The target is the RNA polymerase factor sigma-70 from Clostridium, in a sequence that may be only one domain of the protein.

Target sequence: MDFNYVEELVYKCRSGDKLSKEKLAQEFRPLIINISKRTFIDGYEIHDLHNECYKSLFKCLELYNLDKHRFVAYATNAIKNNMNDLIKGTY

Starting antibody, heavy-chain and light-chain variable domains: VH: QVQLQQSGAELVRPGTSVKISCKASGYTFTSYVIGWVKQRPGHGLEWIGDIYPLDNVINYNEKFKGKATLTADTSSSTAYMQLSSLTSEDSAVYFCATSVKKREYWGQGTTLTVSS VL: DIQMTQSSSSFSVSLGDRTTITCKASEDIGNLLAWFQQKPGNAPRLLISGASNLLTGVPSRFSGSGSGKDYTLSITSLQTEDVATYYCQQFSSITETFGGGTKLEIK

This is the structural model for those sequences.
Amino acid sequence: MDFNYVEELVYKCRSGDKLSKEKLAQEFRPLIINISKRTFIDGYEIHDLHNECYKSLFKCLELYNLDKHRFVAYATNAIKNNMNDLIKGTY
Amino acid sequence: QVQLQQSGAELVRPGTSVKISCKASGYTFTSYVIGWVKQRPGHGLEWIGDIYPLDNVINYNEKFKGKATLTADTSSSTAYMQLSSLTSEDSAVYFCATSVKKREYWGQGTTLTVSS
Amino acid sequence: DIQMTQSSSSFSVSLGDRTTITCKASEDIGNLLAWFQQKPGNAPRLLISGASNLLTGVPSRFSGSGSGKDYTLSITSLQTEDVATYYCQQFSSITETFGGGTKLEIK
Repeated sequence: MDFNYVEELVYKCRSGDKLSKEKLAQEFRPLIINISKRTFIDGYEIHDLHNECYKSLFKCLELYNLDKHRFVAYATNAIKNNMNDLIKGTY
Repeated sequence: QVQLQQSGAELVRPGTSVKISCKASGYTFTSYVIGWVKQRPGHGLEWIGDIYPLDNVINYNEKFKGKATLTADTSSSTAYMQLSSLTSEDSAVYFCATSVKKREYWGQGTTLTVSS
Repeated sequence: DIQMTQSSSSFSVSLGDRTTITCKASEDIGNLLAWFQQKPGNAPRLLISGASNLLTGVPSRFSGSGSGKDYTLSITSLQTEDVATYYCQQFSSITETFGGGTKLEIK
């Protein structure tokens, strides 16, 4: 994953470019698959887990400070934290 | 019932290649990741990589890039791992595994012996 | 790569005792940790994922805990069938890594 390319995609997404949003999702897909494969939540199928990860990614896109140049780390941590919160919420 | 059936033991010479199969049944093959694990005596477990058959997304351990090649055939519900340029360090038991609905299923293991 | 360290390679414990196995990650893995049990001649068995989530069919005497870099597998009231080697594995990064294993033996 090229950090500079991801920063460029994030900038374009916040300028309204929908194609860049799809490309951003594709850059994160290997990570999303990896985190989801061992996450087990009652009532969630694998595609639901993928969707929760994409929701986290796109929330990061809305909240990210463009001056920081660290979107990959920010979004990765947010995705992981959301999955952990979902696991806890289904005790 | 979910089952992973691996191909049989292999005895091969150094410098050759081998292809190990993992035939899946009892679940929707394309919807779940197939992972591969190496175990040498006294060396514990090493993750090799995994493949998501739906869109052919593959993750490799850097140590195994160039050594292992993962593929999947959706028409036969079979995952494959090819090991190339074999050396004695490749002698091990190799497992495939998948996680389906809060259970994890493992193949029986394939013993590979590389000897001159 | 994230290194996973299991500081004890083996334990000797008595039947019925409570025991713990520890696993330390080289960086924060956000509870994206699994515990496996392996008996000689068998494939590994996944016991716990997400640090604390028991898989179907795993006895309730097994539990997992921890956060950040430090994780623990606990077995209460040890049974003879619990004699095995236990591995932790992180799935926080793309390259997944196992700990070196901890062999559990009966005194």

Both the structures and the shifts in binding described here are computed by models that score predicted interfaces; nothing has been measured.

The first variant carries the light-chain mutation S92I, in CDR-L3 (residues are numbered straight along each chain). In the parent sequence, S92 hydrogen-bonds the target's K80 through both its backbone and its side chain. Placed in the parent sequence, S92I is predicted to shift binding to the target unfavorably. I92 still lies against K80, but both hydrogen bonds are gone, and so is the contact between light-chain L32 and K80. A likely reason is that a greasy side chain cannot replace polar bonds to a charged lysine. The parent sequence stays as it was.

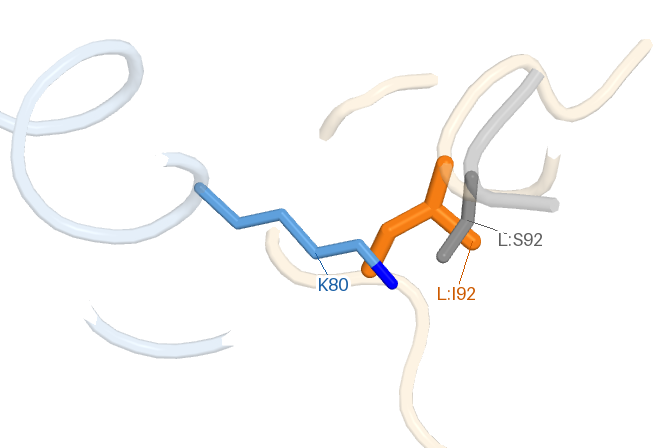
Close-up of light-chain S92I, with the old side chain in gray, the new one in orange and the target's K80 in blue. Throughout, dashed lines are the polar contacts of just the one model drawn; the text goes by what most predictions agree on, which may be fewer bonds.

Next comes light-chain L32D, in CDR-L1. L32 packs against I35 and K80 of the target, and the mutation swaps that greasy side chain for an acid. The variant is likely on par with the parent sequence, by the model's estimate. D32 forms a salt bridge with K80 but gives up I35, and light-chain F36, F91 and S93 each lose a contact nearby. The new charge pairing may simply be offset by those losses. The mutation is not kept.

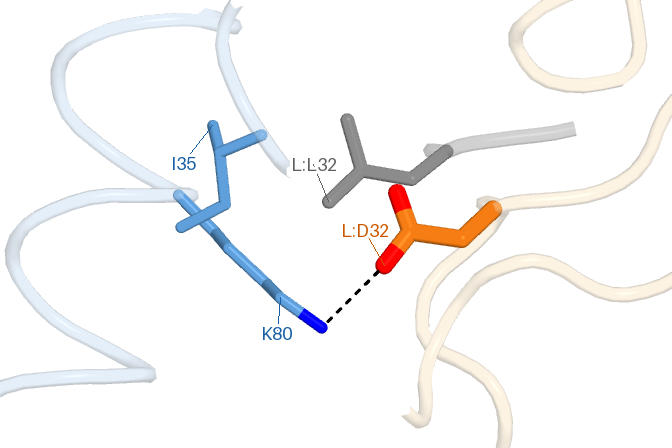
Close-up of light-chain L32D, with the target's I35 and K80.

Light-chain E96D, in CDR-L3, shortens an acid while keeping its charge. E96 makes a salt bridge with the target's K37. With E96D, the binder is predicted to end up binding far better, and the mutation joins the parent sequence. D96 keeps K37, adds a salt bridge with R38 and hydrogen-bonds N34. This comes despite losing the F91 backbone bond to N34 and the S92 side-chain bond to K80. The shorter acid probably suits this polar, positively charged spot better.

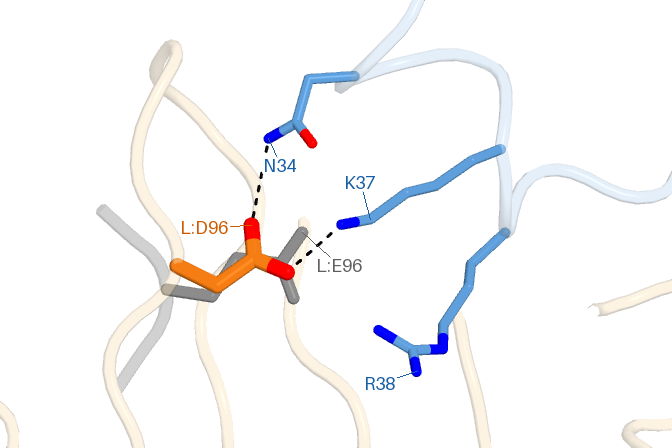
Close-up of light-chain E96D, with the target's N34, K37 and R38.

Light-chain Q89W, also in CDR-L3, replaces a polar side chain with a large aromatic one. Q89 hydrogen-bonds the target's R38. Placed in the parent sequence, Q89W is predicted to leave binding about where it was. W89 packs against R38 instead of hydrogen-bonding it. Nearby, light-chain N31 gains a hydrogen bond to N84 while G30 loses its backbone bond to the same residue. An aromatic ring can sit well against an arginine, which may make up for the lost bond. The parent sequence keeps Q89.

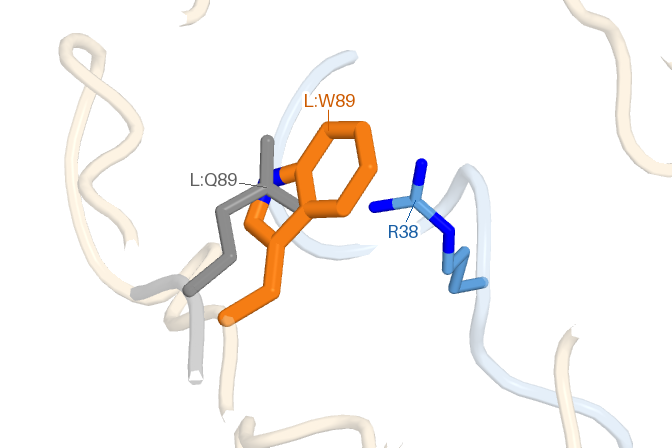
Close-up of light-chain Q89W, with the target's R38.

Position 32 of the light chain returns with L32M, one greasy side chain for another. L32 again packs against I35 and K80. The variant is likely a better binder than the parent sequence, according to the prediction, so M32 is carried forward. M32 touches the same target residues, and light-chain S92 regains its side-chain hydrogen bond to K80. Methionine is the more flexible side chain and may settle more easily here, but the contacts alone explain little of the gain.

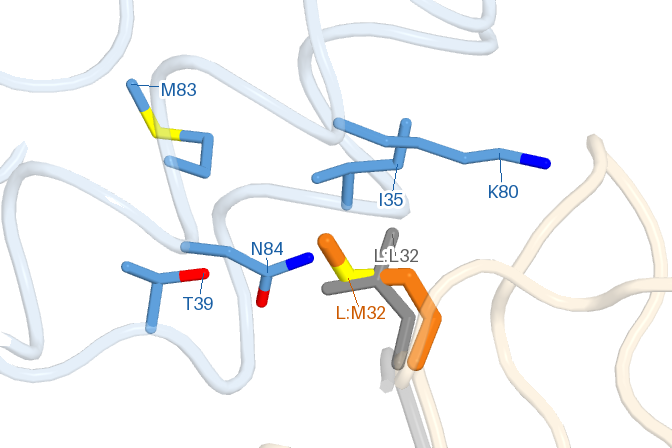
Close-up of light-chain L32M, with the target's I35, T39, K80, M83 and N84.

Heavy-chain V33L, in CDR-H1, makes a greasy side chain slightly larger. V33 packs against the target's K37. With V33L, the binder is predicted to end up binding worse, and V33 stays. L33 keeps K37 and even reaches I33, while light-chain S92 loses its side-chain bond to K80. The extra bulk may fit poorly in this spot, though the direct contacts do not show why.

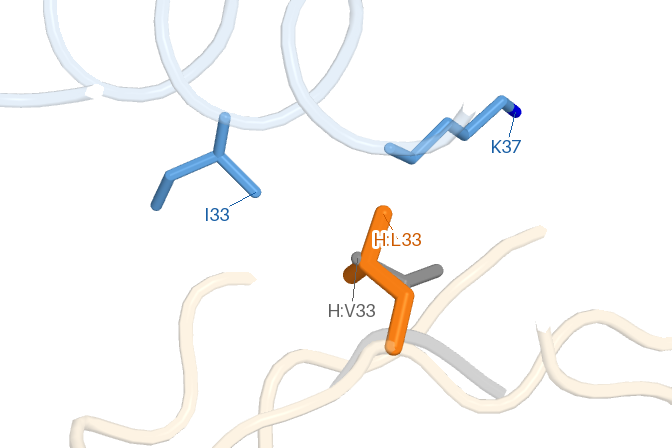
Close-up of heavy-chain V33L, with the target's I33 and K37.

Heavy-chain E104Y, in CDR-H3, trades an acid for an uncharged aromatic residue. E104 makes a salt bridge with the target's R38. Placed in the parent sequence, E104Y is predicted to shift binding unfavorably. Y104 both packs against R38 and hydrogen-bonds it, and heavy-chain Y32, D50 and S99 all pick up contacts. Even so, the variant loses ground, which suggests that a negative charge facing R38 matters more than these additions. E104 stays.

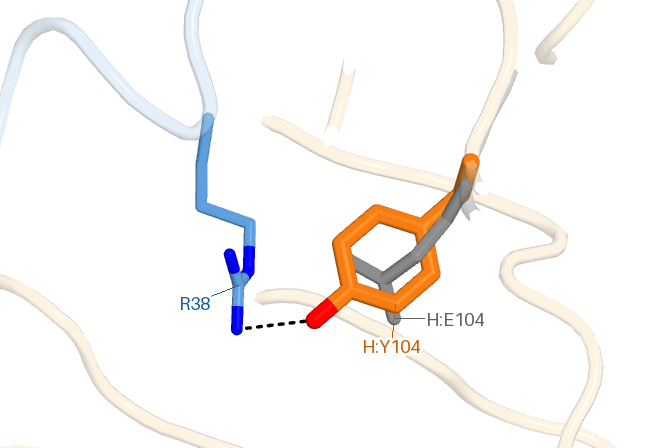
Close-up of heavy-chain E104Y, with the target's R38.

Light-chain N53E, in CDR-L2, puts an acid where a neutral polar residue was. N53 only grazes the target's I87. The variant is likely on par with the parent sequence, as modelled. E53 rests more firmly against I87, but its charge finds no partner there, and light-chain S92 loses its side-chain bond to K80. An acid gains little from a greasy neighbor, which may be why nothing much changes. The parent sequence keeps N53.

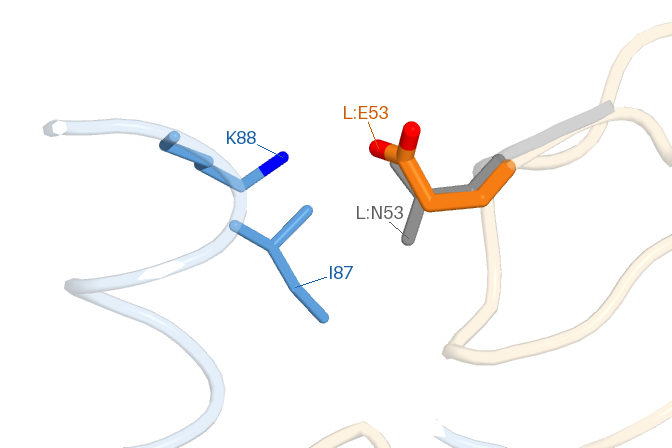
Close-up of light-chain N53E, with the target's I87 and K88.

Light-chain G30Y, in CDR-L1, gives a large aromatic side chain to a position that had none. G30 hydrogen-bonds the target's N84 through its backbone. With G30Y, the binder is predicted to end up binding better, and Y30 joins the parent sequence. Y30 hydrogen-bonds N77 and packs against K80, N81 and N84. Light-chain N31 now bonds and packs against N84, and heavy-chain D50 packs against K37, while S92 loses its side-chain bond to K80. Tyrosine likely helps by covering this polar helix surface while still offering a hydroxyl.

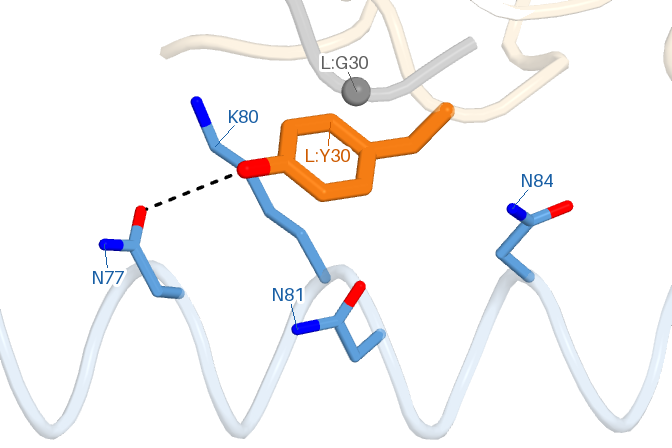
Close-up of light-chain G30Y, with the target's N77, K80, N81 and N84.

Light-chain D96P puts a rigid, uncharged residue at position 96. D96 hydrogen-bonds N34 and makes salt bridges with K37 and R38 of the target. Placed in the parent sequence, D96P is predicted to shift binding strongly and unfavorably. P96 merely packs against N34. Heavy-chain N59 gains contact with P30, and light-chain F91 a backbone bond to N34, but neither makes up the difference. Losing the negative charge beside a lysine and an arginine is the probable cause. D96 stays.

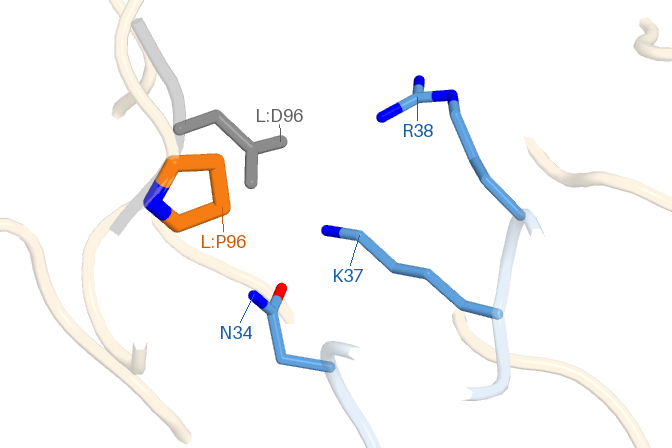
Close-up of light-chain D96P, with the target's N34, K37 and R38.

Light-chain S92A removes the hydroxyl at position 92. In the current parent sequence, S92 holds K80 only through its backbone. The variant is likely on par with the parent sequence, by prediction. A92 keeps that same backbone bond, which fits a side chain that was contributing little here. Serine is retained.

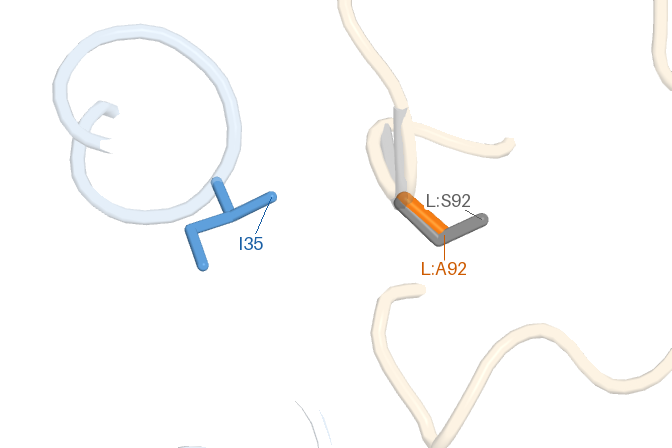
Close-up of light-chain S92A, with the target's I35.

Heavy-chain D50E, in CDR-H2, lengthens an acid. D50 packs against the target's K37 and makes a salt bridge with it. With D50E, the binder is predicted to end up binding about as well as before. E50 keeps the salt bridge and now packs against N34 rather than K37. The charge pairing survives, so an even result is unsurprising. D50 remains.

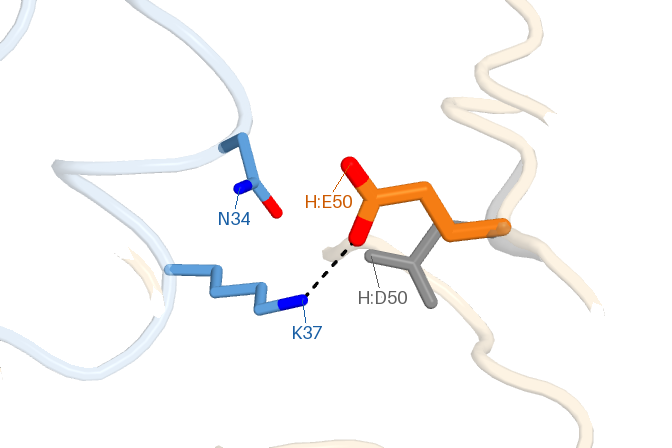
Close-up of heavy-chain D50E, with the target's N34 and K37.

Heavy-chain V33A trims the side chain at position 33, where V33 packs against K37. Placed in the parent sequence, V33A is predicted to leave binding about where it was. A33 has no lasting contact with the target, so the valine's touch on K37 probably contributes little. V33 is kept.

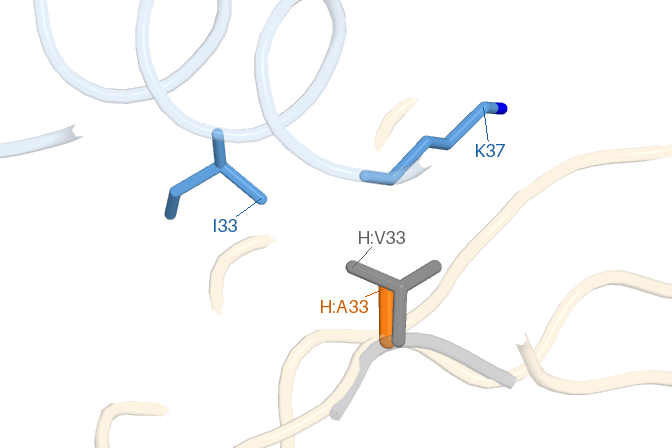
Close-up of heavy-chain V33A, with the target's I33 and K37.

Light-chain Y30N puts a small polar residue at position 30. Y30 hydrogen-bonds N77 and packs against K80, N81 and N84. The variant is likely a poorer binder than the parent sequence, the model suggests. N30 still packs against K80 and bonds N84 through its backbone, but N77 and N81 are lost. So are light-chain N31's contacts with N84 and heavy-chain D50's packing against K37. Asparagine is polar but lacks the aromatic surface, which probably matters here. Y30 stays.

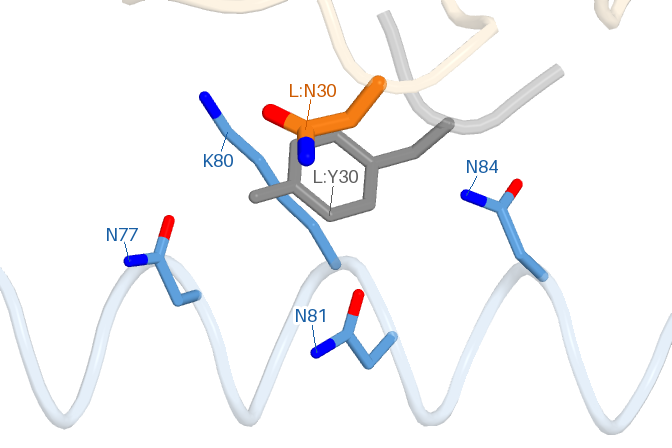
Close-up of light-chain Y30N, with the target's N77, K80, N81 and N84.

Heavy-chain S31A, in CDR-H1, removes a hydroxyl at the edge of the interface, where S31 has only slight contact with the target's I46 and H47. With S31A, the binder is predicted to end up binding about as well as before. A31 just brushes I46, so there was probably little to lose. The parent sequence keeps S31.

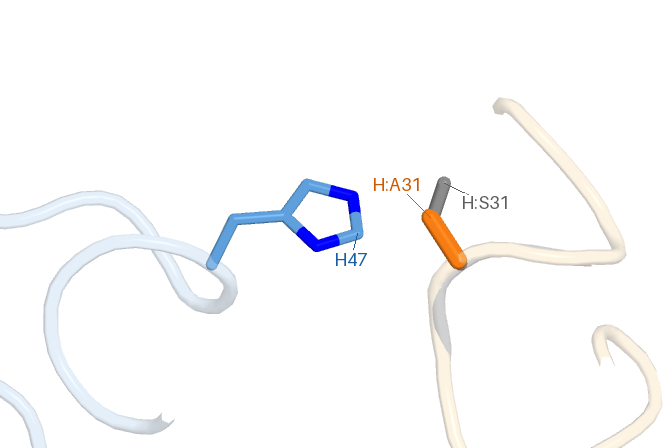
Close-up of heavy-chain S31A, with the target's H47.

Light-chain D96E lengthens the acid at position 96, where D96 bonds N34 and pairs with K37 and R38. Placed in the parent sequence, D96E is predicted to shift binding unfavorably. E96 keeps both salt bridges and packs against K37, but the hydrogen bond to N34 disappears, as does heavy-chain D50's packing against K37. Charge alone seems not to be enough; the shorter acid's bond to N34 may be what sets it apart. D96 stays.

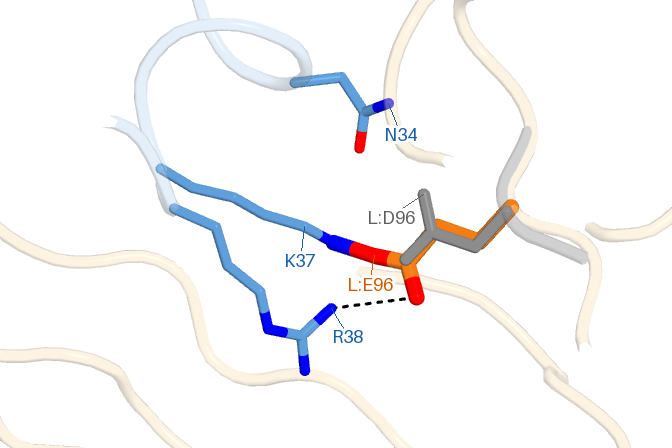
Close-up of light-chain D96E, with the target's N34, K37 and R38.

Heavy-chain D50T swaps an acid for a small, uncharged polar residue. D50 packs against K37 and makes a salt bridge with it. The variant is likely on par with the parent sequence, as computed. T50 still packs against K37 but has no charge to pair with it. Light-chain D96 also pairs with K37, which may make the acid at position 50 dispensable. D50 is retained.

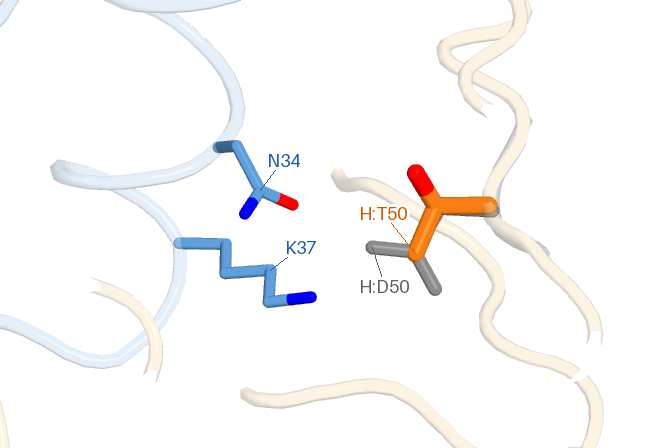
Close-up of heavy-chain D50T, with the target's N34 and K37.

Light-chain F91L, in CDR-L3, replaces an aromatic side chain with a smaller greasy one. F91 packs against the target's I35 and R38. With F91L, the binder is predicted to end up binding worse. L91 keeps R38 but loses I35, and D96 loses its salt bridge with R38. Light-chain L46 gains contact with R38, without rescuing the variant. The aromatic ring probably covers this patch better than leucine does. F91 stays.

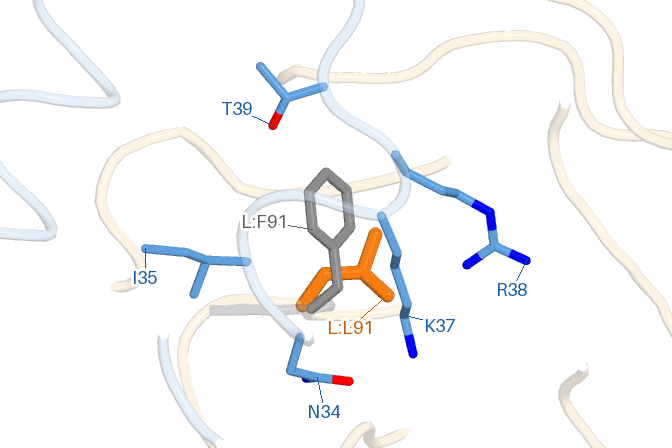
Close-up of light-chain F91L, with the target's N34, I35, K37, R38 and T39.

The best design overall is the starting antibody with light-chain G30Y + L32M + E96D, and it is predicted to bind far better than the start.

Final antibody, heavy-chain and light-chain variable domains: VH: QVQLQQSGAELVRPGTSVKISCKASGYTFTSYVIGWVKQRPGHGLEWIGDIYPLDNVINYNEKFKGKATLTADTSSSTAYMQLSSLTSEDSAVYFCATSVKKREYWGQGTTLTVSS VL: DIQMTQSSSSFSVSLGDRTTITCKASEDIYNMLAWFQQKPGNAPRLLISGASNLLTGVPSRFSGSGSGKDYTLSITSLQTEDVATYYCQQFSSITDTFGGGTKLEIK

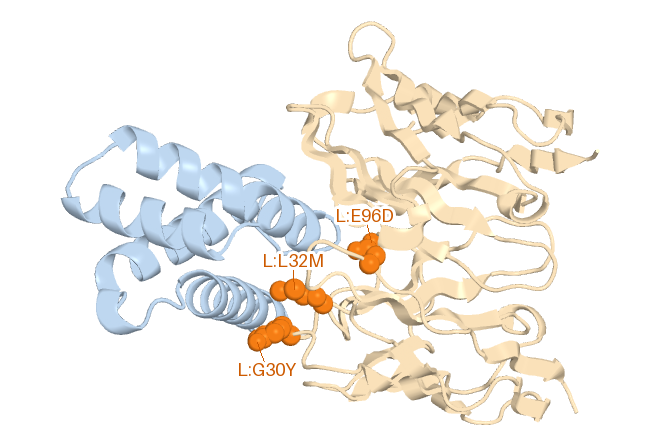
The whole final complex, with the target in pale blue, the binder in pale orange and the side chains that differ from the start as orange spheres.

What the predictions favor against this target is, above all, well-placed negative charge. The strip around N34, K37 and R38 wants a short acid at light-chain 96: aspartate does better than glutamate in both backgrounds tried, and proline does far worse. Heavy-chain E104, facing R38, also looks worth keeping, since tyrosine does worse despite making more contacts. An acid is not needed everywhere near K37, though, as threonine serves about as well as aspartate at heavy-chain 50.

Along the helix carrying N77, K80, N81 and N84, light-chain 30 favors a tyrosine, with both glycine and asparagine falling behind. Light-chain 32 favors a flexible, greasy methionine, while aspartate only matches leucine there. Light-chain 91 favors an aromatic ring over leucine, against I35 and R38.

Some positions call for restraint. Light-chain 92 does best with a small residue that preserves the backbone bond to K80: alanine is tolerated, isoleucine is not. Heavy-chain 33 accepts alanine but not the bulkier leucine. Heavy-chain 31 and light-chain 53 and 89 show little response to the changes tried, so they are less promising places to seek gains. Other contacts, such as heavy-chain D55's salt bridge with R29 and light-chain I94's packing against P30 and L31, were never varied, so their importance remains open.